Biochemist: The target is a NIPSNAP family protein from Actinomycetes, possibly just one domain of it. The binder is a 74-residue minibinder.

Target sequence: MLYEVREYMVIPGRLSTVIELFNEVTLGLFAKHEMDLVHIGRTWIGQESLNELVYTMRFNDLAEMESKWTAFLQDPEWIAAITAKEADGPLYQSIRRRLLDPGPFDVKAG

Starting binder: MSEFEELLRRFKAGDIDYPASRRLLRLAERLGIGDEELRQELEVAIETFTPVRQERVARKLERAARRARRRSGQ

Predicted starting complex, target first:
């Protein structure tokens, strides 16, 4: 099992458009492709707080992560949505990824 | 044609899948092609998979690769 943390640095003035994209399209496509979204939020307090969103995906392994992202990115619904949202300019300054191995930690439920 | 040049040709043509696009980014980093800003642009193009971004970034990468060859050939 692994977690993928994604940090999207959004271009100033475009954050509401990005939130709209996620709510209208991206979250539904995560469900369609059986991608397990653990949490998502906009950064409220921090060094990049005004124009950042962060989310975590859970995958069984690297092969599943690669396969599901490939299918997501090639989905015509995704291509249409992102093309439309970026028609007047880019949404993102950068996208950072990190993969976490939770195995060393014994986190107790409840 | 080097693996970098072949992957870049495919990327520019929009004839590339996600794993191959990730490999292109890793090669650009290893070979020192492009500055950090350009590699950030490439990563955004890969993770959004948009044809307009891919074409624009591919042109910048071609120029950066030519500059890198001139430096190494001297």
């Amino acid at each position: 099992m692994l977690y993928e943390v994604r940090e999207y640095m959004v271009i100033p003035g475009r954050l509401s458009t990005v939130i709209e994209l996620f709510n209208e399209v991206t979250l539904g496509l995560f469900a369609k492709h059986e991608m397990d979204l653990v949490h998502i939020g906009r950064t409220w307090i921090g060094q990049e707080s005004l124009n950042e969103l962060v989310y975590t995906m859970r995958f069984n392994d690297l092969a599943e992560m690669e396969s599901k992202w490939t299918a997501f990115l090639q989905d015509p619904e995704w291509i249409a949505a992102i093309t439309a949202k970026e028609a007047d300019g880019p949404l993102y300054q950068s996208i950072r990824r990190r993969l976490l191995d939770p195995g060393p930690f014994d986190v107790k439920a409840g | 044609m080097s693996e970098f040049e072949e992957l870049l040709r495919r990327f520019k043509a929009g004839d590339i899948d996600y794993p191959a696009s990730r490999r292109l980014l890793r090669l650009a980093e290893r070979l020192g092609i492009g500055d950090e800003e350009l590699r950030q642009e490439l990563e955004v193009a890969i993770e959004t998979f948009t044809p307009v971004r891919q074409e624009r970034v591919a042109r910048k990468l071609e120029r950066a690769a030519r500059r890198a060859r001139r430096r190494s050939g001297q």

Where is the site?

Structural biologist: It spans a helical stretch of the target from E66 to E86, a loop carrying P90 and Y92, and strands bearing R6, S94, I95 and R97. The structures and binding outcomes are all computer predictions rather than measurements.

Biochemist: The first trial is Q40H+E47I, in the binder's third helix. Q40 grazes the target's Q93 and S94, while E47 forms a salt bridge with R6 and lies against I95 and R97. Is this a stronger binder than the parent sequence, or a weaker one?

Structural biologist: A much weaker one, by prediction, with no reliable placement on the target. Isoleucine cannot pair with R6, which may matter, but either mutation could be responsible.

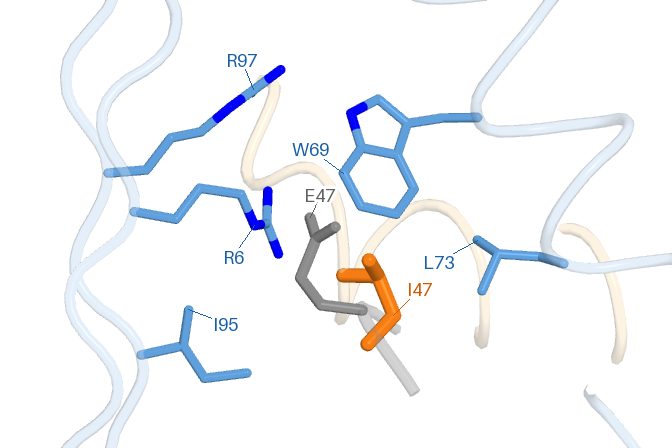
E47I near the target's R6, I95 and R97, with the old side chain in grey, the new one in orange and target residues in blue. Dashes in these pictures mark polar contacts in a single prediction; some don't hold up in repeat predictions, and the text doesn't count them.

Biochemist: E47F alone replaces that salt-bridging glutamate with an aromatic ring. Does binding survive intact?

Structural biologist: No, it is predicted to weaken. The binder sits differently, with F47 against the target's L73, W78 and I95 and only its backbone hydrogen-bonding to R6. The hydrophobic contacts apparently do not make up for the lost polar side chain.

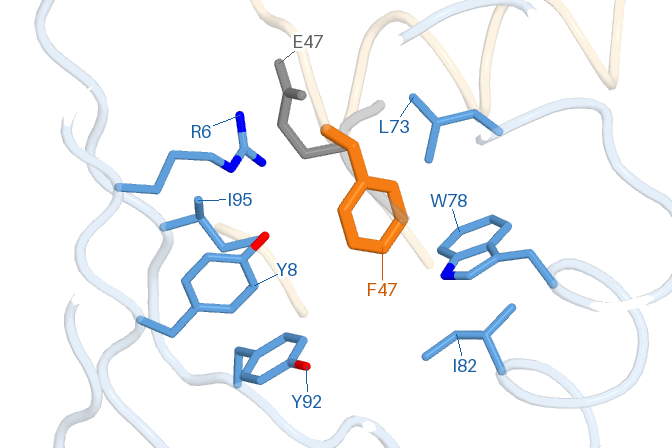
E47F among the target's R6, L73, W78 and I95.

Biochemist: Next door, the binder's T48 rests on the target's Y92 and makes a backbone hydrogen bond to W78. Is T48S favourable?

Structural biologist: No, the prediction is strongly unfavourable, and no dependable complex emerges. Serine keeps the hydroxyl but lacks the methyl group, so threonine's branched shape probably matters for the fit.

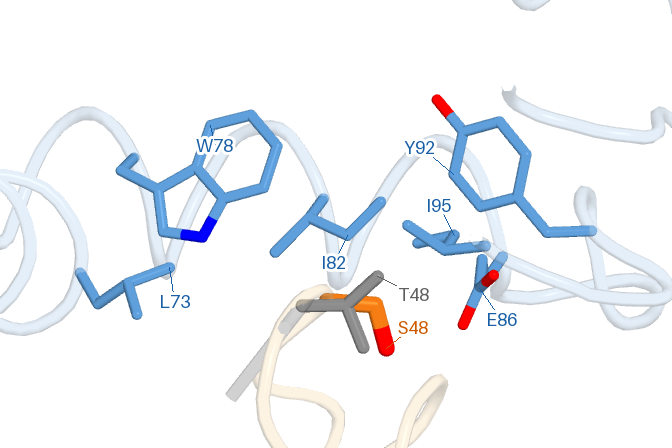
T48S overlaid on the parent's pose, near the target's W78 and Y92.

Biochemist: E55K reverses a charge in the binder's fourth helix, where E55 has no lasting contact with the target. Stronger or weaker?

Structural biologist: Stronger in the prediction, so E55K enters the parent sequence. K55 also stays clear of the target, though the binder's R22 now leans on the target's R97. The contacts do not really explain the gain.

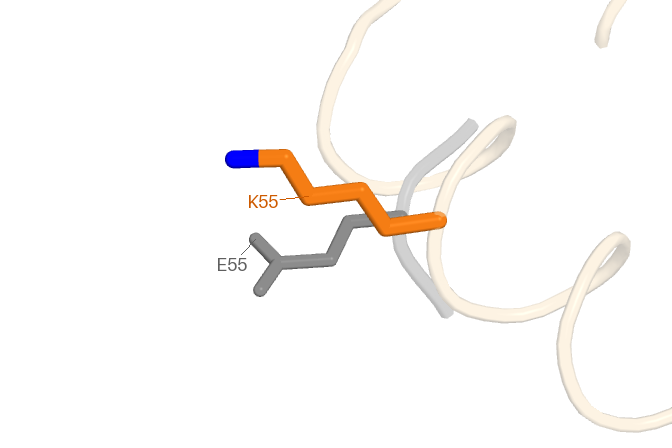
E55K, with no target residue close enough to draw.

Biochemist: In I46R+E47D, the binder's I46 only brushes the target's L73, and E47 is again the partner of R6. Does binding hold up?

Structural biologist: No, predicted binding falls sharply, and the binder finds no convincing position. Aspartate may be poorly placed for the salt bridge, or the added arginine may be unwelcome near the target's own arginines. This trial cannot separate the two.

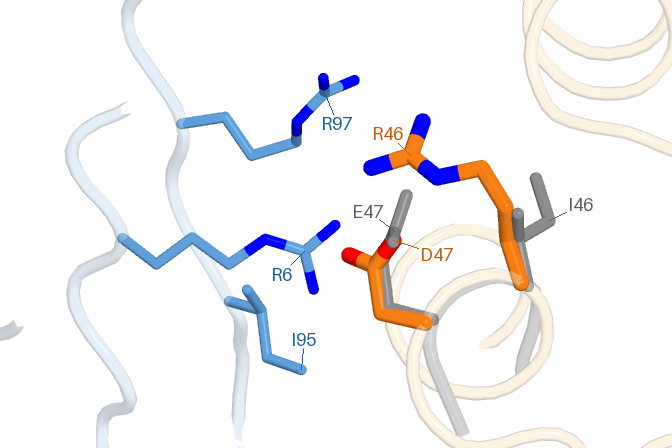
I46R+E47D beside the target's R6, I95 and R97.

Biochemist: E47N puts a short, neutral amide where the glutamate meets R6, I95 and R97. Is that a favourable change?

Structural biologist: It is predicted to be neutral, and the parent sequence stays. N47 hydrogen-bonds to R6 and still touches I95, which the binder's E43 now also contacts. A negative charge therefore seems dispensable here.

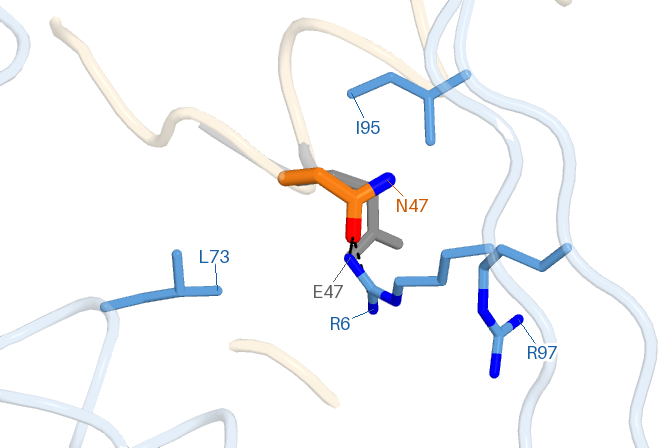
E47N with the target's R6, I95 and R97.

Biochemist: R53, in the binder's fourth helix, forms a salt bridge with the target's E86. Which describes R53Q, stronger or weaker?

Structural biologist: Neither, as computed binding is about the same, and it is not adopted. Q53 only skims E86 and P90, and the binder's R22 loses its contact with R97. The salt bridge may add little, as is common for ion pairs exposed to water.

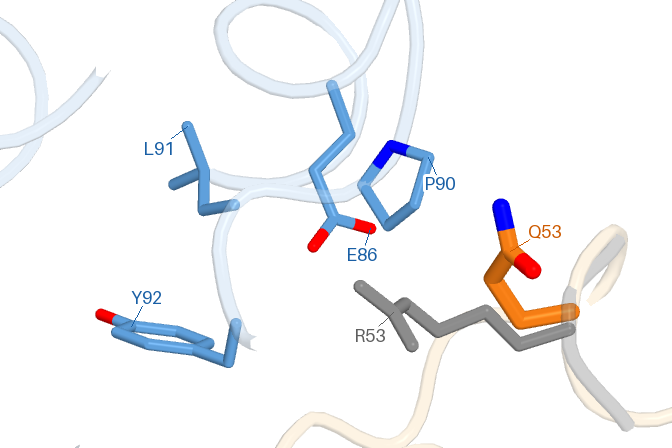
R53Q near the target's E86 and P90.

Biochemist: T50 sits in the loop after the binder's third helix, against the target's I82. Does binding survive T50M?

Structural biologist: No, it is expected to weaken greatly, and the modelled arrangement is uncertain. Methionine might seem a good match for isoleucine, but it may be too long here, and it gives up a hydroxyl that could support the loop.

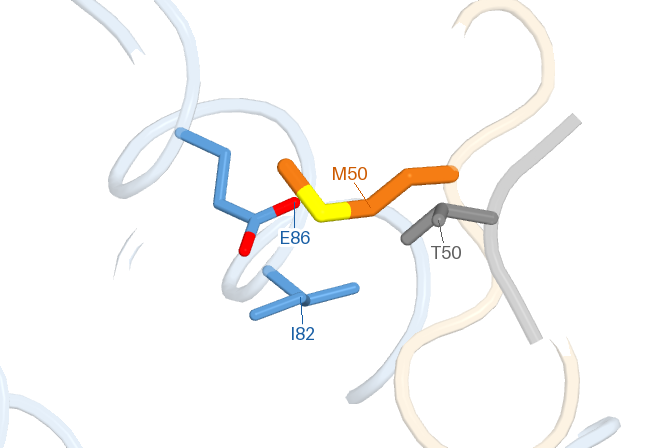
T50M overlaid on the parent's pose, beside the target's I82 and E86.

Biochemist: I46L+E47W alters both the light touch on the target's L73 and the salt bridge to R6. Could you say whether that is favourable?

Structural biologist: The prediction is unfavourable. L46 makes no consistent contact, and the binder shifts, with W47 against R6, W69, L73 and I95 and its backbone hydrogen-bonded to R6. The resemblance to E47F suggests that a large ring displaces the binder, though I46L may contribute.

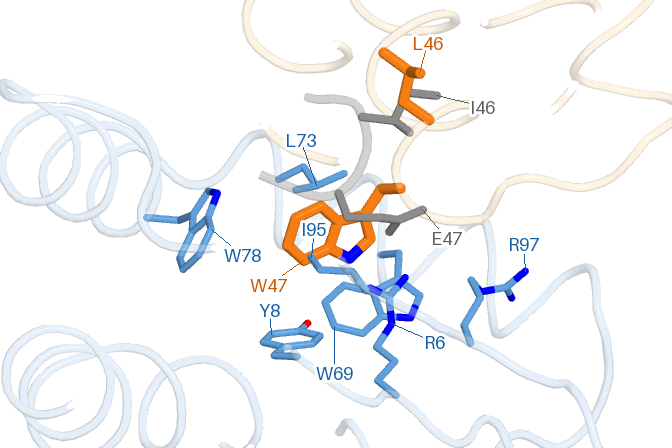
I46L+E47W among the target's R6, W69, L73 and I95.

Biochemist: P19, in the binder's second helix, lies against the target's E66. Is P19D a stronger binder or a weaker one?

Structural biologist: A far weaker one, as modelled. D19 still touches E66, bringing two negative charges together. The binder's Y18 loses contact with T70, although R53 gains one with P90. Repulsion is the likely cause, perhaps along with the loss of proline's rigidity.

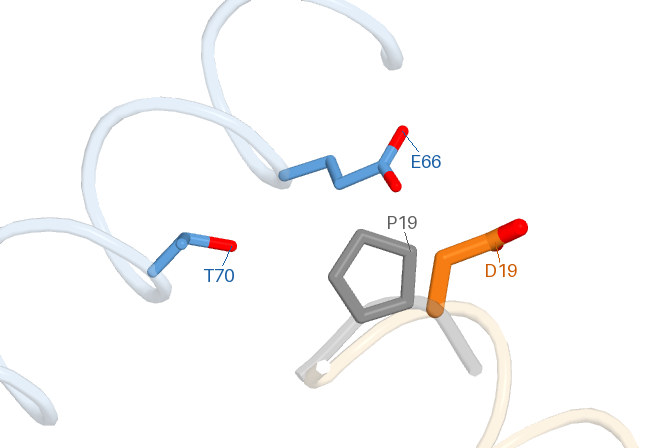
P19D beside the target's E66 and T70.

Biochemist: V44, in the binder's third helix, nestles against the target's Y92 and S94. Does binding come through V44L intact?

Structural biologist: No, the computed loss is large. L44 keeps Y92 but trades S94 for I95. Elsewhere the binder's E43 meets I95 and E47 presses on R6, while R22 leaves R97. The longer side chain probably disturbs how the helix sits on this strand.

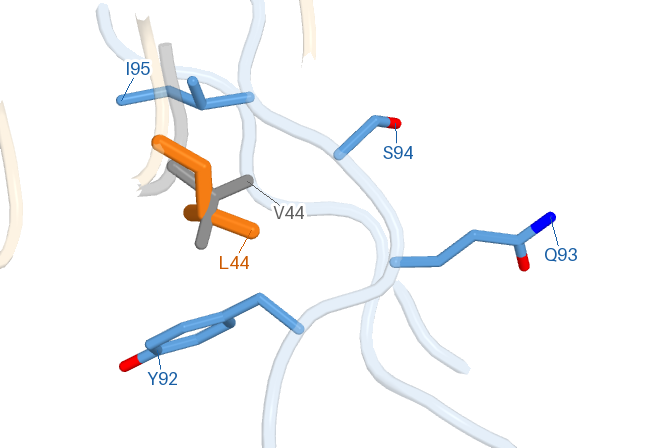
V44L against the target's Y92, S94 and I95.

Biochemist: The binder's neighbouring E43 makes only glancing contact with the target's I95 and R97. Is E43W favourable?

Structural biologist: No, it is highly unfavourable in the prediction, which yields no trustworthy binding mode. There may be no room for tryptophan, and a negative charge near R97 is lost too.

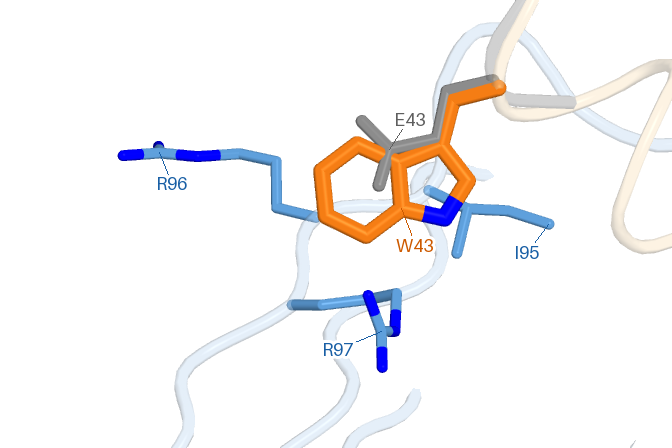
E43W overlaid on the parent's pose, near the target's I95, R96 and R97.

Biochemist: Y18, in the binder's second helix, hydrogen-bonds to the target's R6 and lies across W69, T70 and L73. Does Y18H make it stronger or weaker?

Structural biologist: Neither, since predicted binding is about equal, and the parent keeps tyrosine. H18 retains those three helix contacts, hydrogen-bonds to E66 instead of R6, and adds a backbone bond to T70. The binder's D17 also reaches T70, and F49 reaches Q74. A different polar ring can apparently do a similar job.

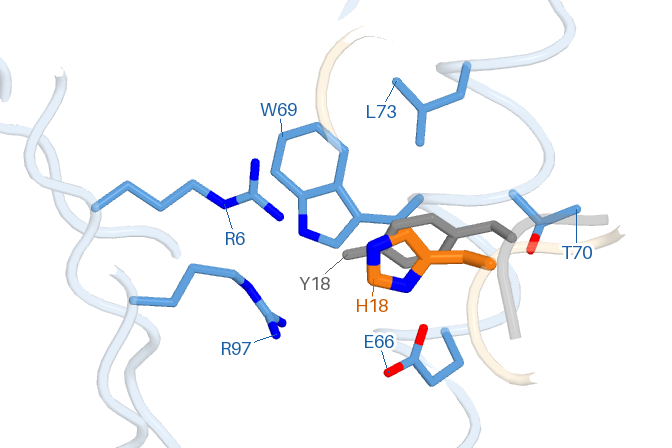
Y18H among the target's R6, E66, W69, T70 and L73.

Biochemist: T48K returns to the binder threonine that meets the target's W78 and Y92. Does binding survive?

Structural biologist: No, it is predicted to drop steeply, with no credible docked structure. A long, charged side chain likely suits this hydrophobic spot poorly. With serine also faring badly, the position seems to need threonine's size and shape.

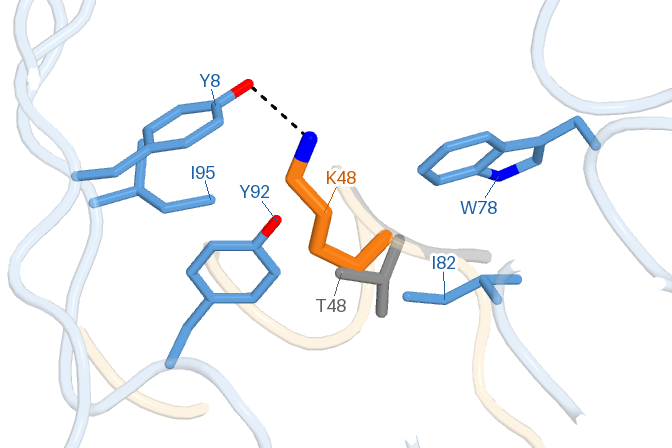
T48K near the target's W78, I82, Y92 and I95.

Biochemist: E47Q keeps the length of the glutamate that pairs with R6 and touches I95 and R97, but removes its charge. Is that favourable?

Structural biologist: No, it is modelled as unfavourable. Q47 hydrogen-bonds to R6 and lies against both R6 and I95, and the binder's E43 picks up I95. Asparagine makes much the same contacts without a penalty, so they do not explain the loss. A neutral amide may simply fit better when shorter.

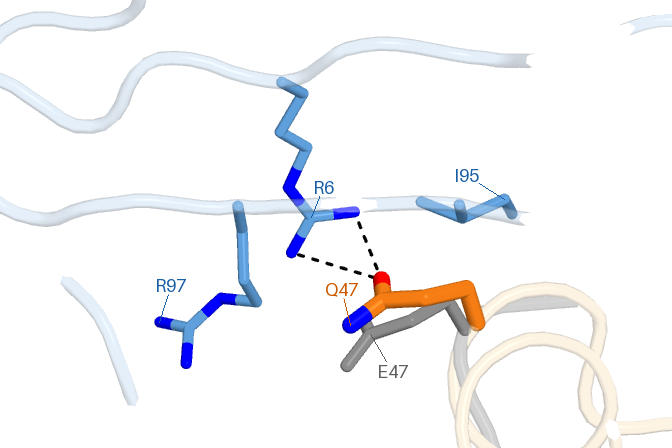
E47Q with the target's R6, I95 and R97.

Biochemist: F49, in the loop after the binder's third helix, rests on the target's L73. Which better describes F49G, stronger or weaker?

Structural biologist: Stronger, by prediction, and it joins E55K in the parent sequence. G49 has no persistent target contact, but the binder's Y18 gains a hydrogen bond to R97 and a backbone one to T70, and R53 settles against P90. Removing the ring, or freeing the loop, may let the rest of the binder seat better.

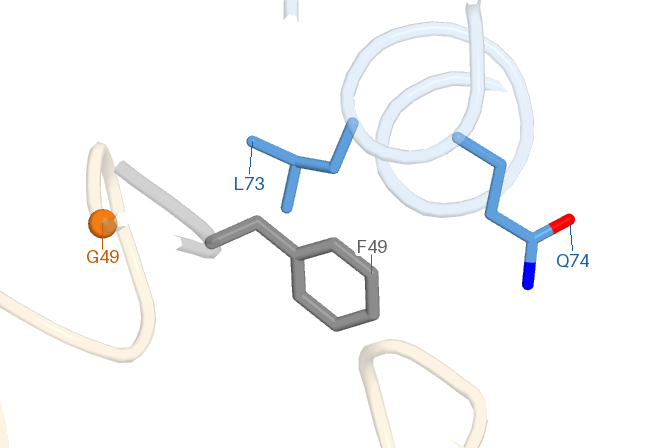
F49G near the target's L73 and Q74.

Biochemist: Q40A+V44A trims two side chains on the binder's third helix. Both touch the target's S94, and V44 also touches Y92. Does binding stay intact?

Structural biologist: No, it is expected to be far weaker, and the binder's position becomes unclear. Alanines probably leave too little surface against the strand. That would fit a need for valine's size at 44, given V44L, but Q40A could equally be the cause.

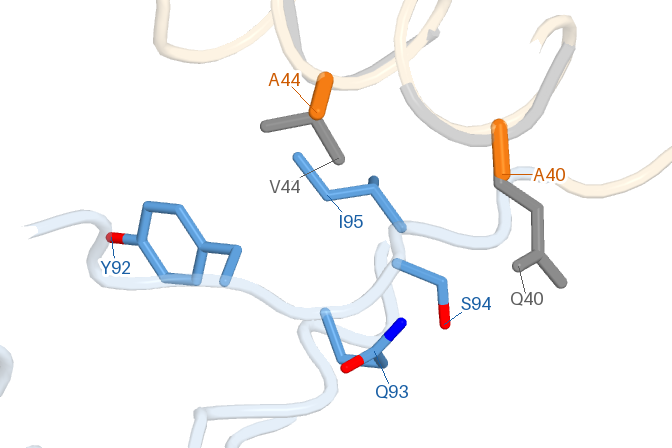
Q40A+V44A overlaid on the parent's pose, along the target's Y92, Q93, S94 and I95.

Biochemist: In R22M+E47N, the second-helix R22 lies against the target's R97, positive beside positive, while E47 pairs with R6 and touches I95. Is the combination favourable?

Structural biologist: Yes, it is predicted to be favourable, and both mutations are kept. M22 only grazes R97, and N47 hydrogen-bonds to R6 while keeping I95. The binder's T50 moves from I82 to touch and hydrogen-bond with E86, and P51 meets I79. Relief of repulsion is plausible, since E47N alone is neutral in an earlier parent, but R22M is never tested alone.

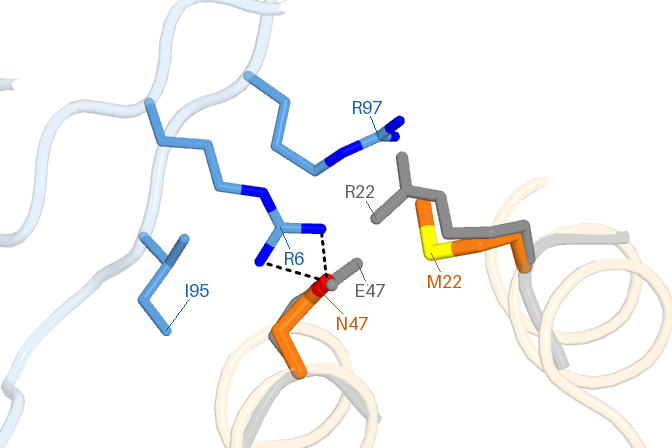
R22M+E47N with the target's R6, I95 and R97.

Biochemist: Which design is best overall?

Structural biologist: The one carrying R22M+E47N+F49G+E55K. It is predicted to bind far better than the start, and its interface is modelled with confidence.

Final binder: MSEFEELLRRFKAGDIDYPASMRLLRLAERLGIGDEELRQELEVAINTGTPVRQKRVARKLERAARRARRRSGQ

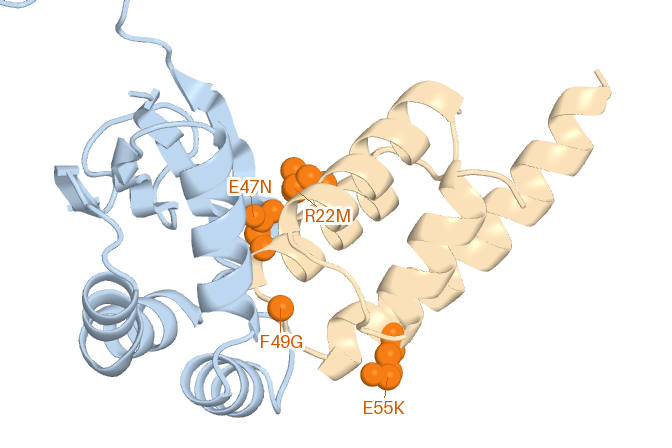
The final complex, with the target in pale blue, the binder in pale orange and the side chains that differ from the start as orange spheres.

Biochemist: So what does this target want from a binder?

Structural biologist: The predictions favour a close fit of modest side chains along the binder's third helix and the loop after it. That means valine at 44 against the target's S94, threonine at 48 by W78 and Y92, and threonine at 50 near I82 and E86. Position 47 does best with glutamate or asparagine bonding to the target's R6. On the second helix, a polar ring at 18, tyrosine or histidine, covers the target's W69, T70 and L73, with proline at 19 beside E66.

Glycine at 49 is preferred to phenylalanine, and lysine at 55 helps for reasons the contacts leave open. The salt bridge from 53 looks optional. The predictions argue against large rings at 43 or 47, glutamine at 47, longer side chains at 44, 48 or 50, and serine at 48. They also discourage an acid facing the target's E66 and, more tentatively, a positive charge at 22 beside its R97.